# Substitutions at the interface of a minibinder and an RNA-binding protein

The target is an RNA-binding protein from Streptomycetaceae, or possibly one domain of it: MTDTAEWEAAKRDFPIGHPVTGRIAAVRPFGMFVALPGRPEVIAVLDAISYHPDQDPIPPEQWPGVGEEIGAVVSSHAEHNHQIKLRVG

The starting design is an 89-residue minibinder: MRRRRRRRRFLIKILIALIEELAEEAGEARKESKRFKKAIKRLSLKALELVFEKMSDIEIAFYYSDPDYTPESLKKDISEILEIIEKLQ

Structure prediction before any mutation:
Amino acid sequence: MTDTAEWEAAKRDFPIGHPVTGRIAAVRPFGMFVALPGRPEVIAVLDAISYHPDQDPIPPEQWPGVGEEIGAVVSSHAEHNHQIKLRVG
Amino acid sequence: MRRRRRRRRFLIKILIALIEELAEEAGEARKESKRFKKAIKRLSLKALELVFEKMSDIEIAFYYSDPDYTPESLKKDISEILEIIEKLQ
């Protein structure tokens, strides 16, 4: 888990509502880990229900692959586990 | 109504994939995976979303936690979620 100073800096760099361009770091059943620019220590996630939440569910085989860039919006800061939560669409 | 049914089916599929992966990592017997799969199929969409949030946090912790988040920790967390799901019945 990111330490307190790193977490506070991450929240300043990635405010809620802020658009970000990240890169898919890993794809898992829950969703995707996303690498954010300039902060390799930050845990940023795009869970399955936040990927185009206003559309019909997109199956995992159609999600972007590792290494692809993705445009997202910061939807929340999860304080309990120091995660930047993302939304696409 | 059709969208809610597709979303429910999607979450059930995601949760099946999550439990299959995480139970294997925890060294769990197939009995607990079967109990989980059976129990989630009876849940409302709202309950499924709650379970998804909890299972997602567990998967993220397992892949990003330090050496102190062990297969034993994972086994304990899975068992707690299964108890919660069965109480939601």

The target site centers on loop residues P29 and F30, strand residues F33 and V45, and helical residues A48 and I49. Charged target side chains, including R28, D47 and D56, border this nonpolar surface, which the binder meets with helices 1 and 3.

All structures and outcomes reflect a predictive model's view of the interface, not laboratory measurement. Each candidate is built on and compared with the incumbent, the best design so far.

## The surface around target F30

Candidate 1 is F52→W/E59→R. Binder F52 lies against target F30, D47, A48 and I49, while binder E59 forms a salt bridge with target R28 and a hydrogen bond to the F30 backbone. Predicted affinity falls sharply. The tryptophan hydrogen-bonds to target D47 but loses A48, and the arginine pairs with D47 close to target K85. Extra bulk and repulsion between positive charges are both plausible costs.

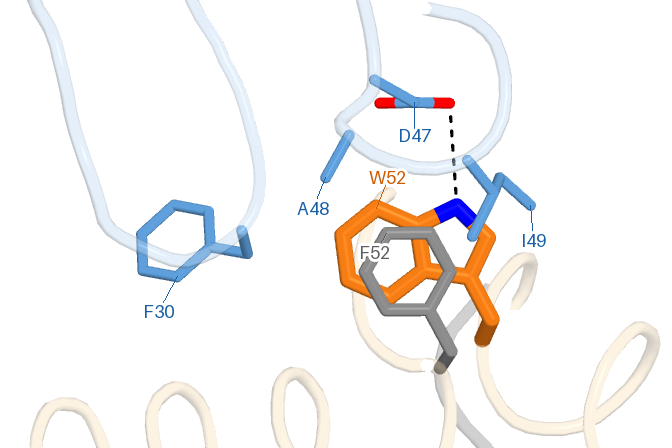
F52→W beside target F30, D47, A48 and I49, with the old side chain gray, the new one orange and target residues blue. The close-ups each come from a single predicted structure, whose polar contacts are dashed; the description keeps to bonds found in a majority of the models.

Candidate 2 carries E21→D/I60→W. Binder E21 pairs with target R28 and touches P29; binder I60 sits among target F30, F33, V45 and Q83. It is a far poorer predicted binder, with no reliable placement on the target. The aspartate may be too short, or the tryptophan too large.

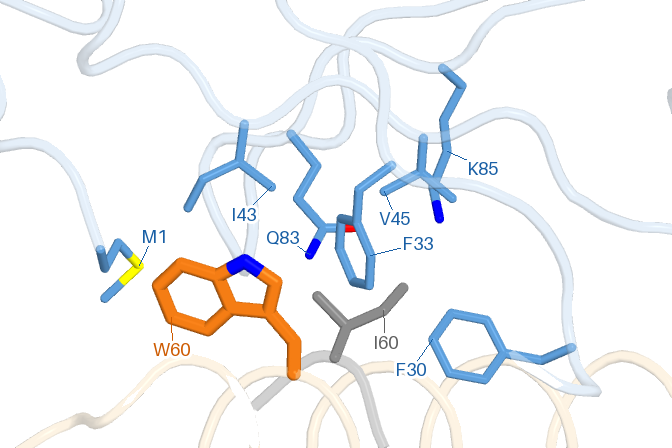
I60→W with target F30, F33, V45 and Q83.

Candidate 3, F52→Y/E59→Q, alters the ring beside target A48 and I49 and the acid paired with target R28. The modelled interaction gets much weaker. Although both substitutions are conservative, the resulting complex is too uncertain to reveal a cause.

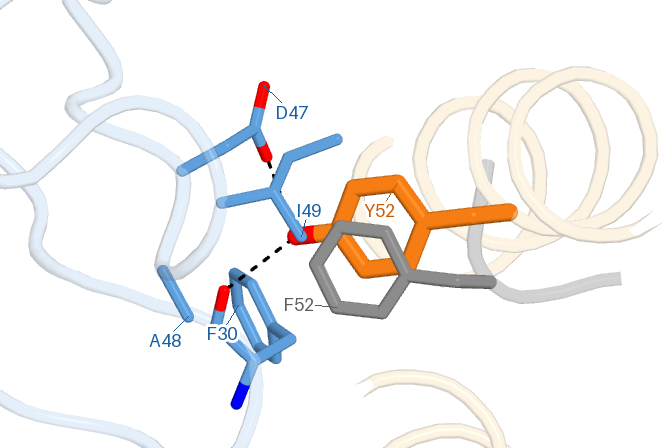
F52→Y with target F30, D47, A48 and I49.

Candidate 4, L11→R/E59→M, replaces a leucine resting on target I49 and the same acidic partner of target R28. It is far inferior by the score and has no dependable binding geometry. Placing a charge against nonpolar I49 may contribute.

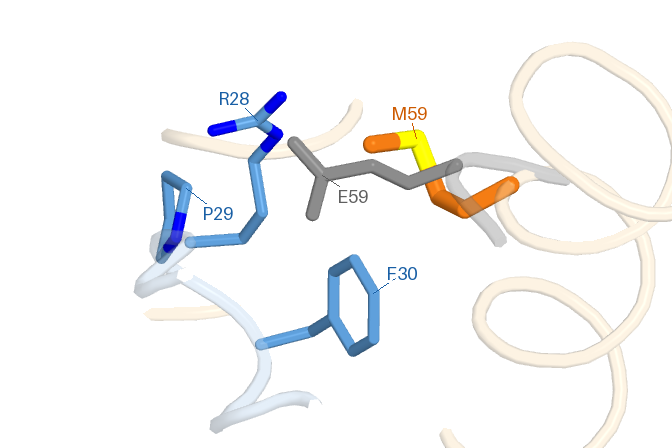
E59→M near target R28, P29 and F30.

## Helix 1 and the target loops

In candidate 5, R3→W/R6→A, the original arginines supply a hydrogen bond to the target D54 backbone and a salt bridge to target D56, respectively. Predicted affinity falls. The tryptophan leans on target Q55, and the alanine only grazes D56 and P57, which probably does not repay the lost polar contacts.

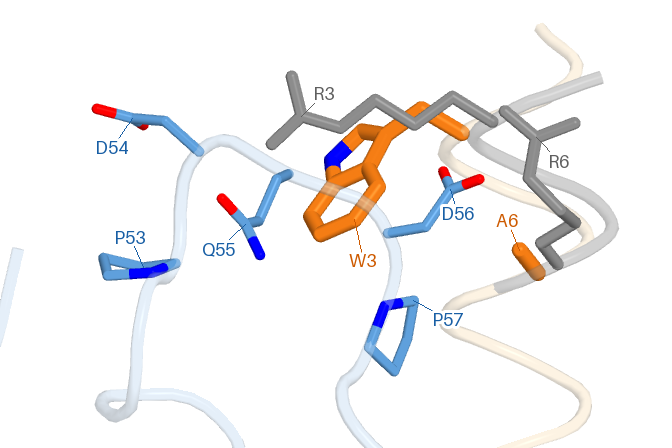
R3→W/R6→A along target residues P53 to P57.

Candidate 6, A17→F/S56→D, changes small residues that touch target P29 and F30, respectively. The modelled interaction weakens greatly, and the binder's position becomes uncertain. These close contacts may leave little room for a ring or a charge.

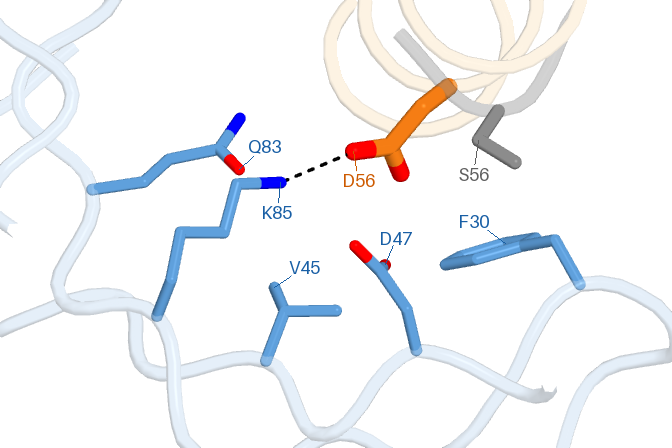
Binder substitution S56→D near target F30, D47 and K85.

Candidate 7 is F10→Y/E59→F. Binder F10 contacts target A48 and P57, and binder E59 engages target R28 and F30. Predicted affinity is about unchanged. The tyrosine adds a hydrogen bond to the target I58 backbone, while the phenylalanine lies against target R28 and F30 without the glutamate's polar bonds. The acid at binder position 59 thus appears dispensable here, though gains and losses could be cancelling.

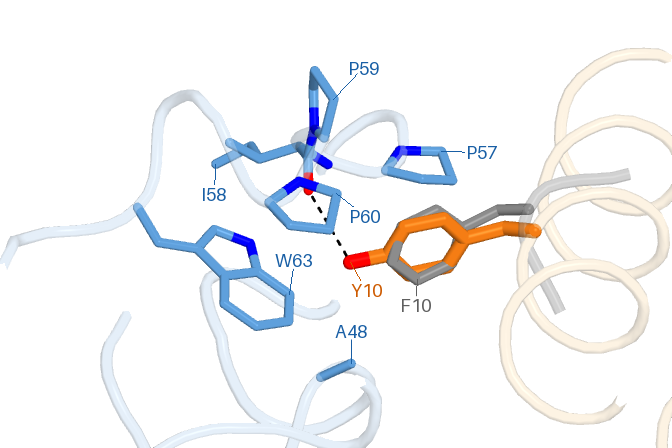
F10→Y with target A48, P57 and I58.

Candidate 8, A17→P/F52→H, replaces the alanine on target P29 and the ring spanning target F30, D47, A48 and I49. The result is a much poorer predicted binder. The proline makes no lasting contact, and binder L18 and E21 also leave target P29, suggesting a disturbed helix. The histidine bonds to the target F30 backbone but gives up A48 and I49.

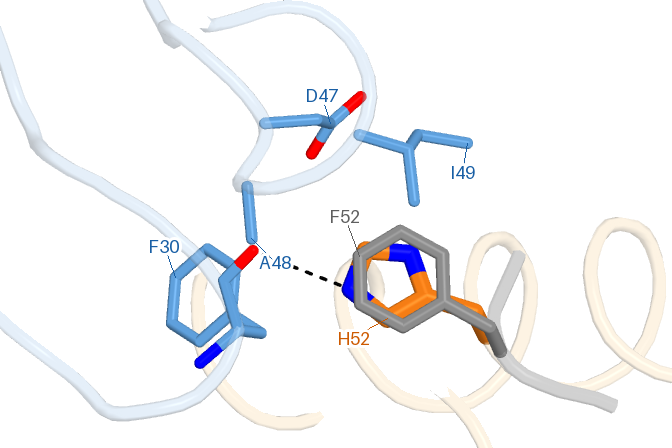
F52→H with target F30, D47, A48 and I49.

Candidate 9, K13→R/D68→G, changes a helix 1 residue and a loop residue, neither in steady contact with the target. Predicted affinity rises, and this candidate replaces the starting design as the incumbent. The arginine forms a salt bridge with target E61, perhaps helped by its longer reach and broad charged group. The glycine still makes no regular contact, but an indirect contribution cannot be excluded.

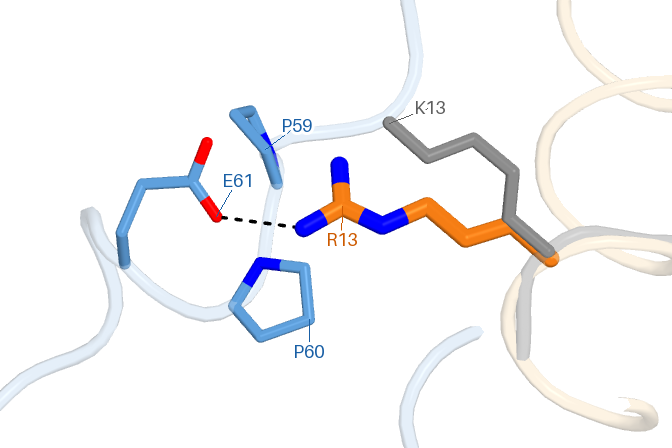
K13→R near target P59, P60 and E61.

Candidate 10 carries F10→Y/D66→N. In the incumbent, F10 touches target A48 and P57, and binder D66 hydrogen-bonds to the target M1 backbone. The two designs are roughly level by the score, so the incumbent stays. The tyrosine bonds to the backbones of target A48 and I58, while the asparagine scarcely reaches M1, possibly an even trade.

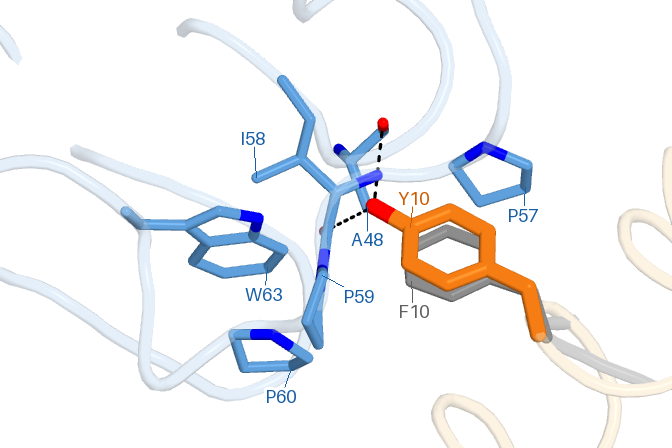
F10→Y beside target A48, P57, I58 and W63.

## The nonpolar center and its borders

Candidate 11, F10→A/F52→V, replaces two rings that share target A48 and extend to P57 and F30, respectively. Predicted affinity falls steeply, and no well-defined complex emerges. The smaller side chains probably cannot cover this surface.

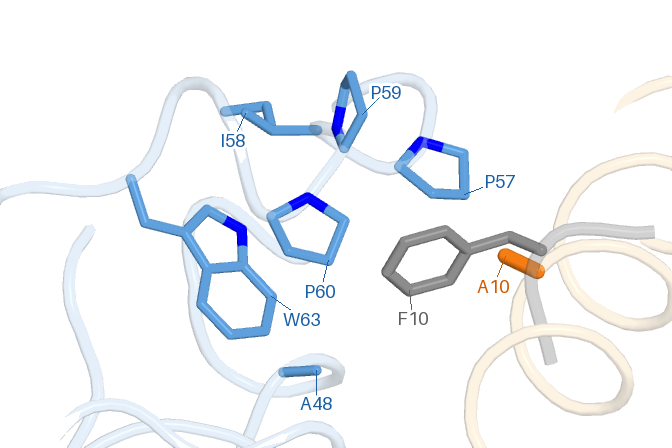
F10→A with target A48, P57 and W63.

Candidate 12, F52→H/I60→M, changes two neighbors of target F30, one also reaching A48 and I49, the other F33, V45 and Q83. It is markedly inferior by the score. The methionine keeps the isoleucine's partners, whereas the histidine loses target A48 and I49. This points toward binder position 52 without isolating it.

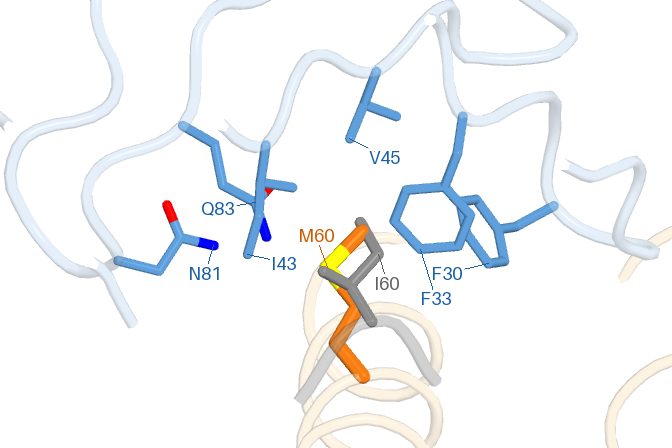
I60→M among target F30, F33, V45 and Q83.

Candidate 13, R3→Y/F52→M, replaces the arginine bonded to the target D54 backbone and the ring against target F30, D47, A48 and I49. The modelled interaction becomes far weaker. The tyrosine bonds to the target P53 backbone and touches Q55, while the methionine retains only target F30. A flexible chain seems a poor stand-in for the flat ring.

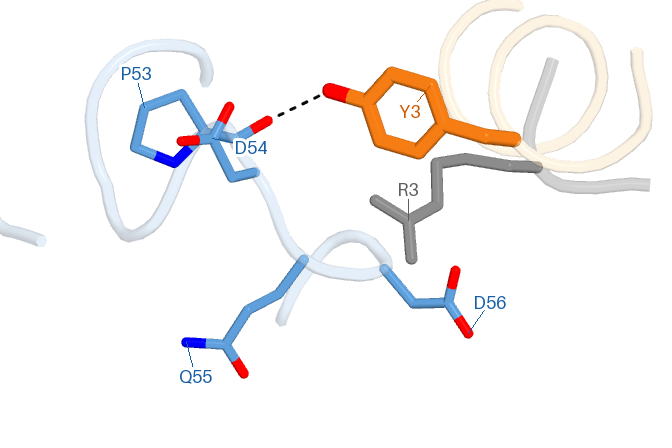
R3→Y along target residues P53 to D56.

Candidate 14 is L18→V/Y64→K. Binder L18 rests on target P29 and F30, and binder Y64 on target F33 and I43. The modelled interaction gets stronger, making this the new incumbent. Both new side chains keep those partners, the lysine presumably through its hydrocarbon stem. Elsewhere, binder I14 gains target A48 and W63, and binder E59 trades target R28, salt bridge included, for P29. A small reseating of the binder may explain the gain, which cannot be assigned to either substitution alone.

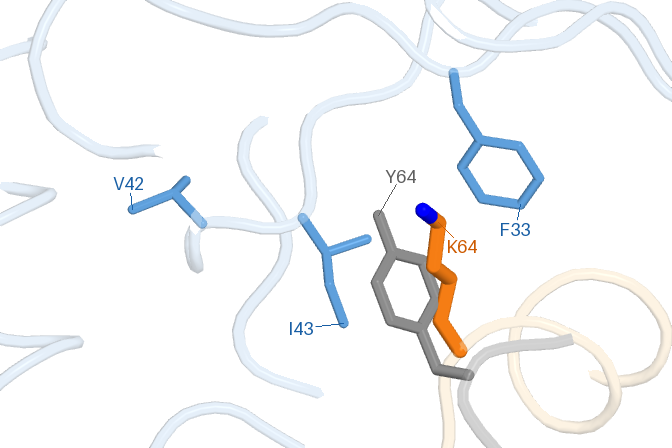
Y64→K beside target F33, V42 and I43.

Candidate 15 carries F52→H/D57→E. Binder F52 occupies its usual patch on target F30, D47, A48 and I49; binder D57 hydrogen-bonds to target H80 and N81 and pairs with K85. Predicted affinity falls. The histidine bonds to the target F30 backbone but again loses A48 and I49, and the glutamate keeps only target H80. Either loss could be responsible.

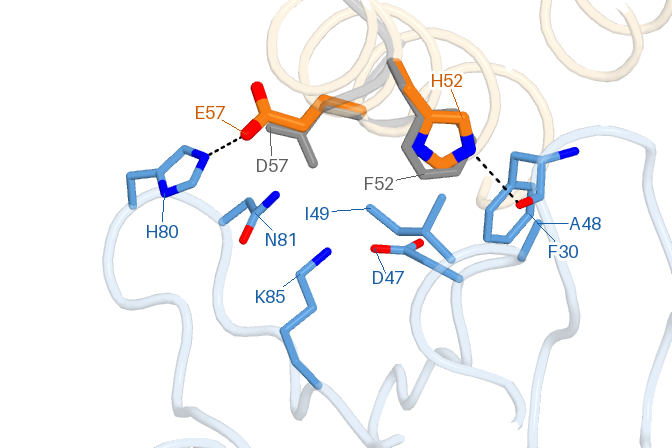
F52→H/D57→E with target F30, D47, A48, I49, H80, N81 and K85.

Candidate 16, E21→D/K64→L, changes the acid paired with target R28 and the lysine on target F33 and I43. It is a far poorer predicted binder, with no trustworthy placement. Both candidates containing E21→D behave this way, suggesting that the glutamate's reach matters.

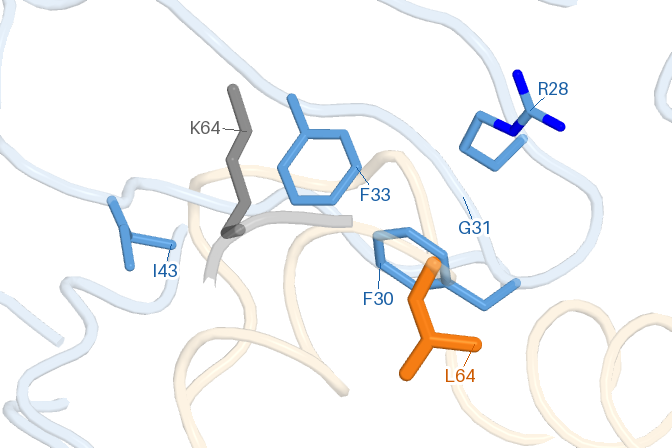
K64→L, laid onto the earlier design's pose, near target R28, F33 and I43.

## The interface as a whole

The best design is candidate 14, which carries K13→R/L18→V/Y64→K/D68→G: MRRRRRRRRFLIRILIAVIEELAEEAGEARKESKRFKKAIKRLSLKALELVFEKMSDIEIAFYKSDPGYTPESLKKDISEILEIIEKLQ

It is a better predicted binder than the starting design, and its interface is modelled with confidence.

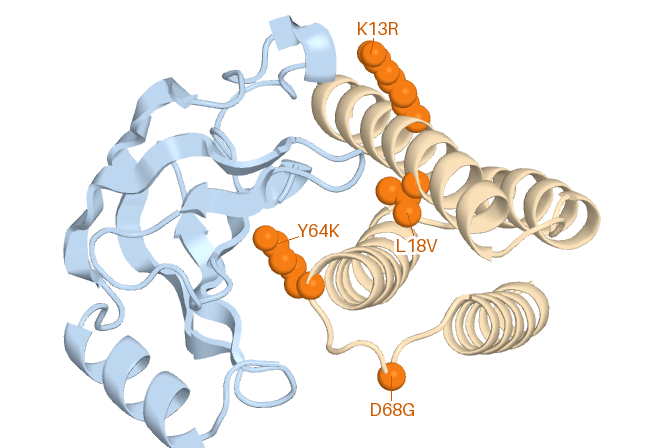
The final complex, with the target pale blue, the binder pale orange and side chains that differ from the start as orange spheres.

The predictions favor a closely fitted nonpolar center. On helix 3, binder F52 spans target F30, D47, A48 and I49, and binder I60 covers target F30, F33 and V45. On helix 1, binder F10, L11 and I14 extend the cover around target A48 and I49. Tyrosine appears tolerated at binder position 10, and valine at 18 with lysine at 64 is a favored pair.

Around this center, the predictions favor complementary charges: binder R6 with target D56, binder R13 with target E61, binder E21 with target R28, and binder D57 with target K85. A salt bridge from binder position 59 appears optional.

They disfavor replacing binder F52, even with another aromatic residue, changing the length of the acids at 21 and 57, enlarging 17 or 60, putting proline at 17, and adding charge at 11 or 56. Because every substitution comes paired with another, these preferences are inferences, best supported at F52. There, a new hydrogen bond never rescues predicted affinity once nonpolar contact is lost.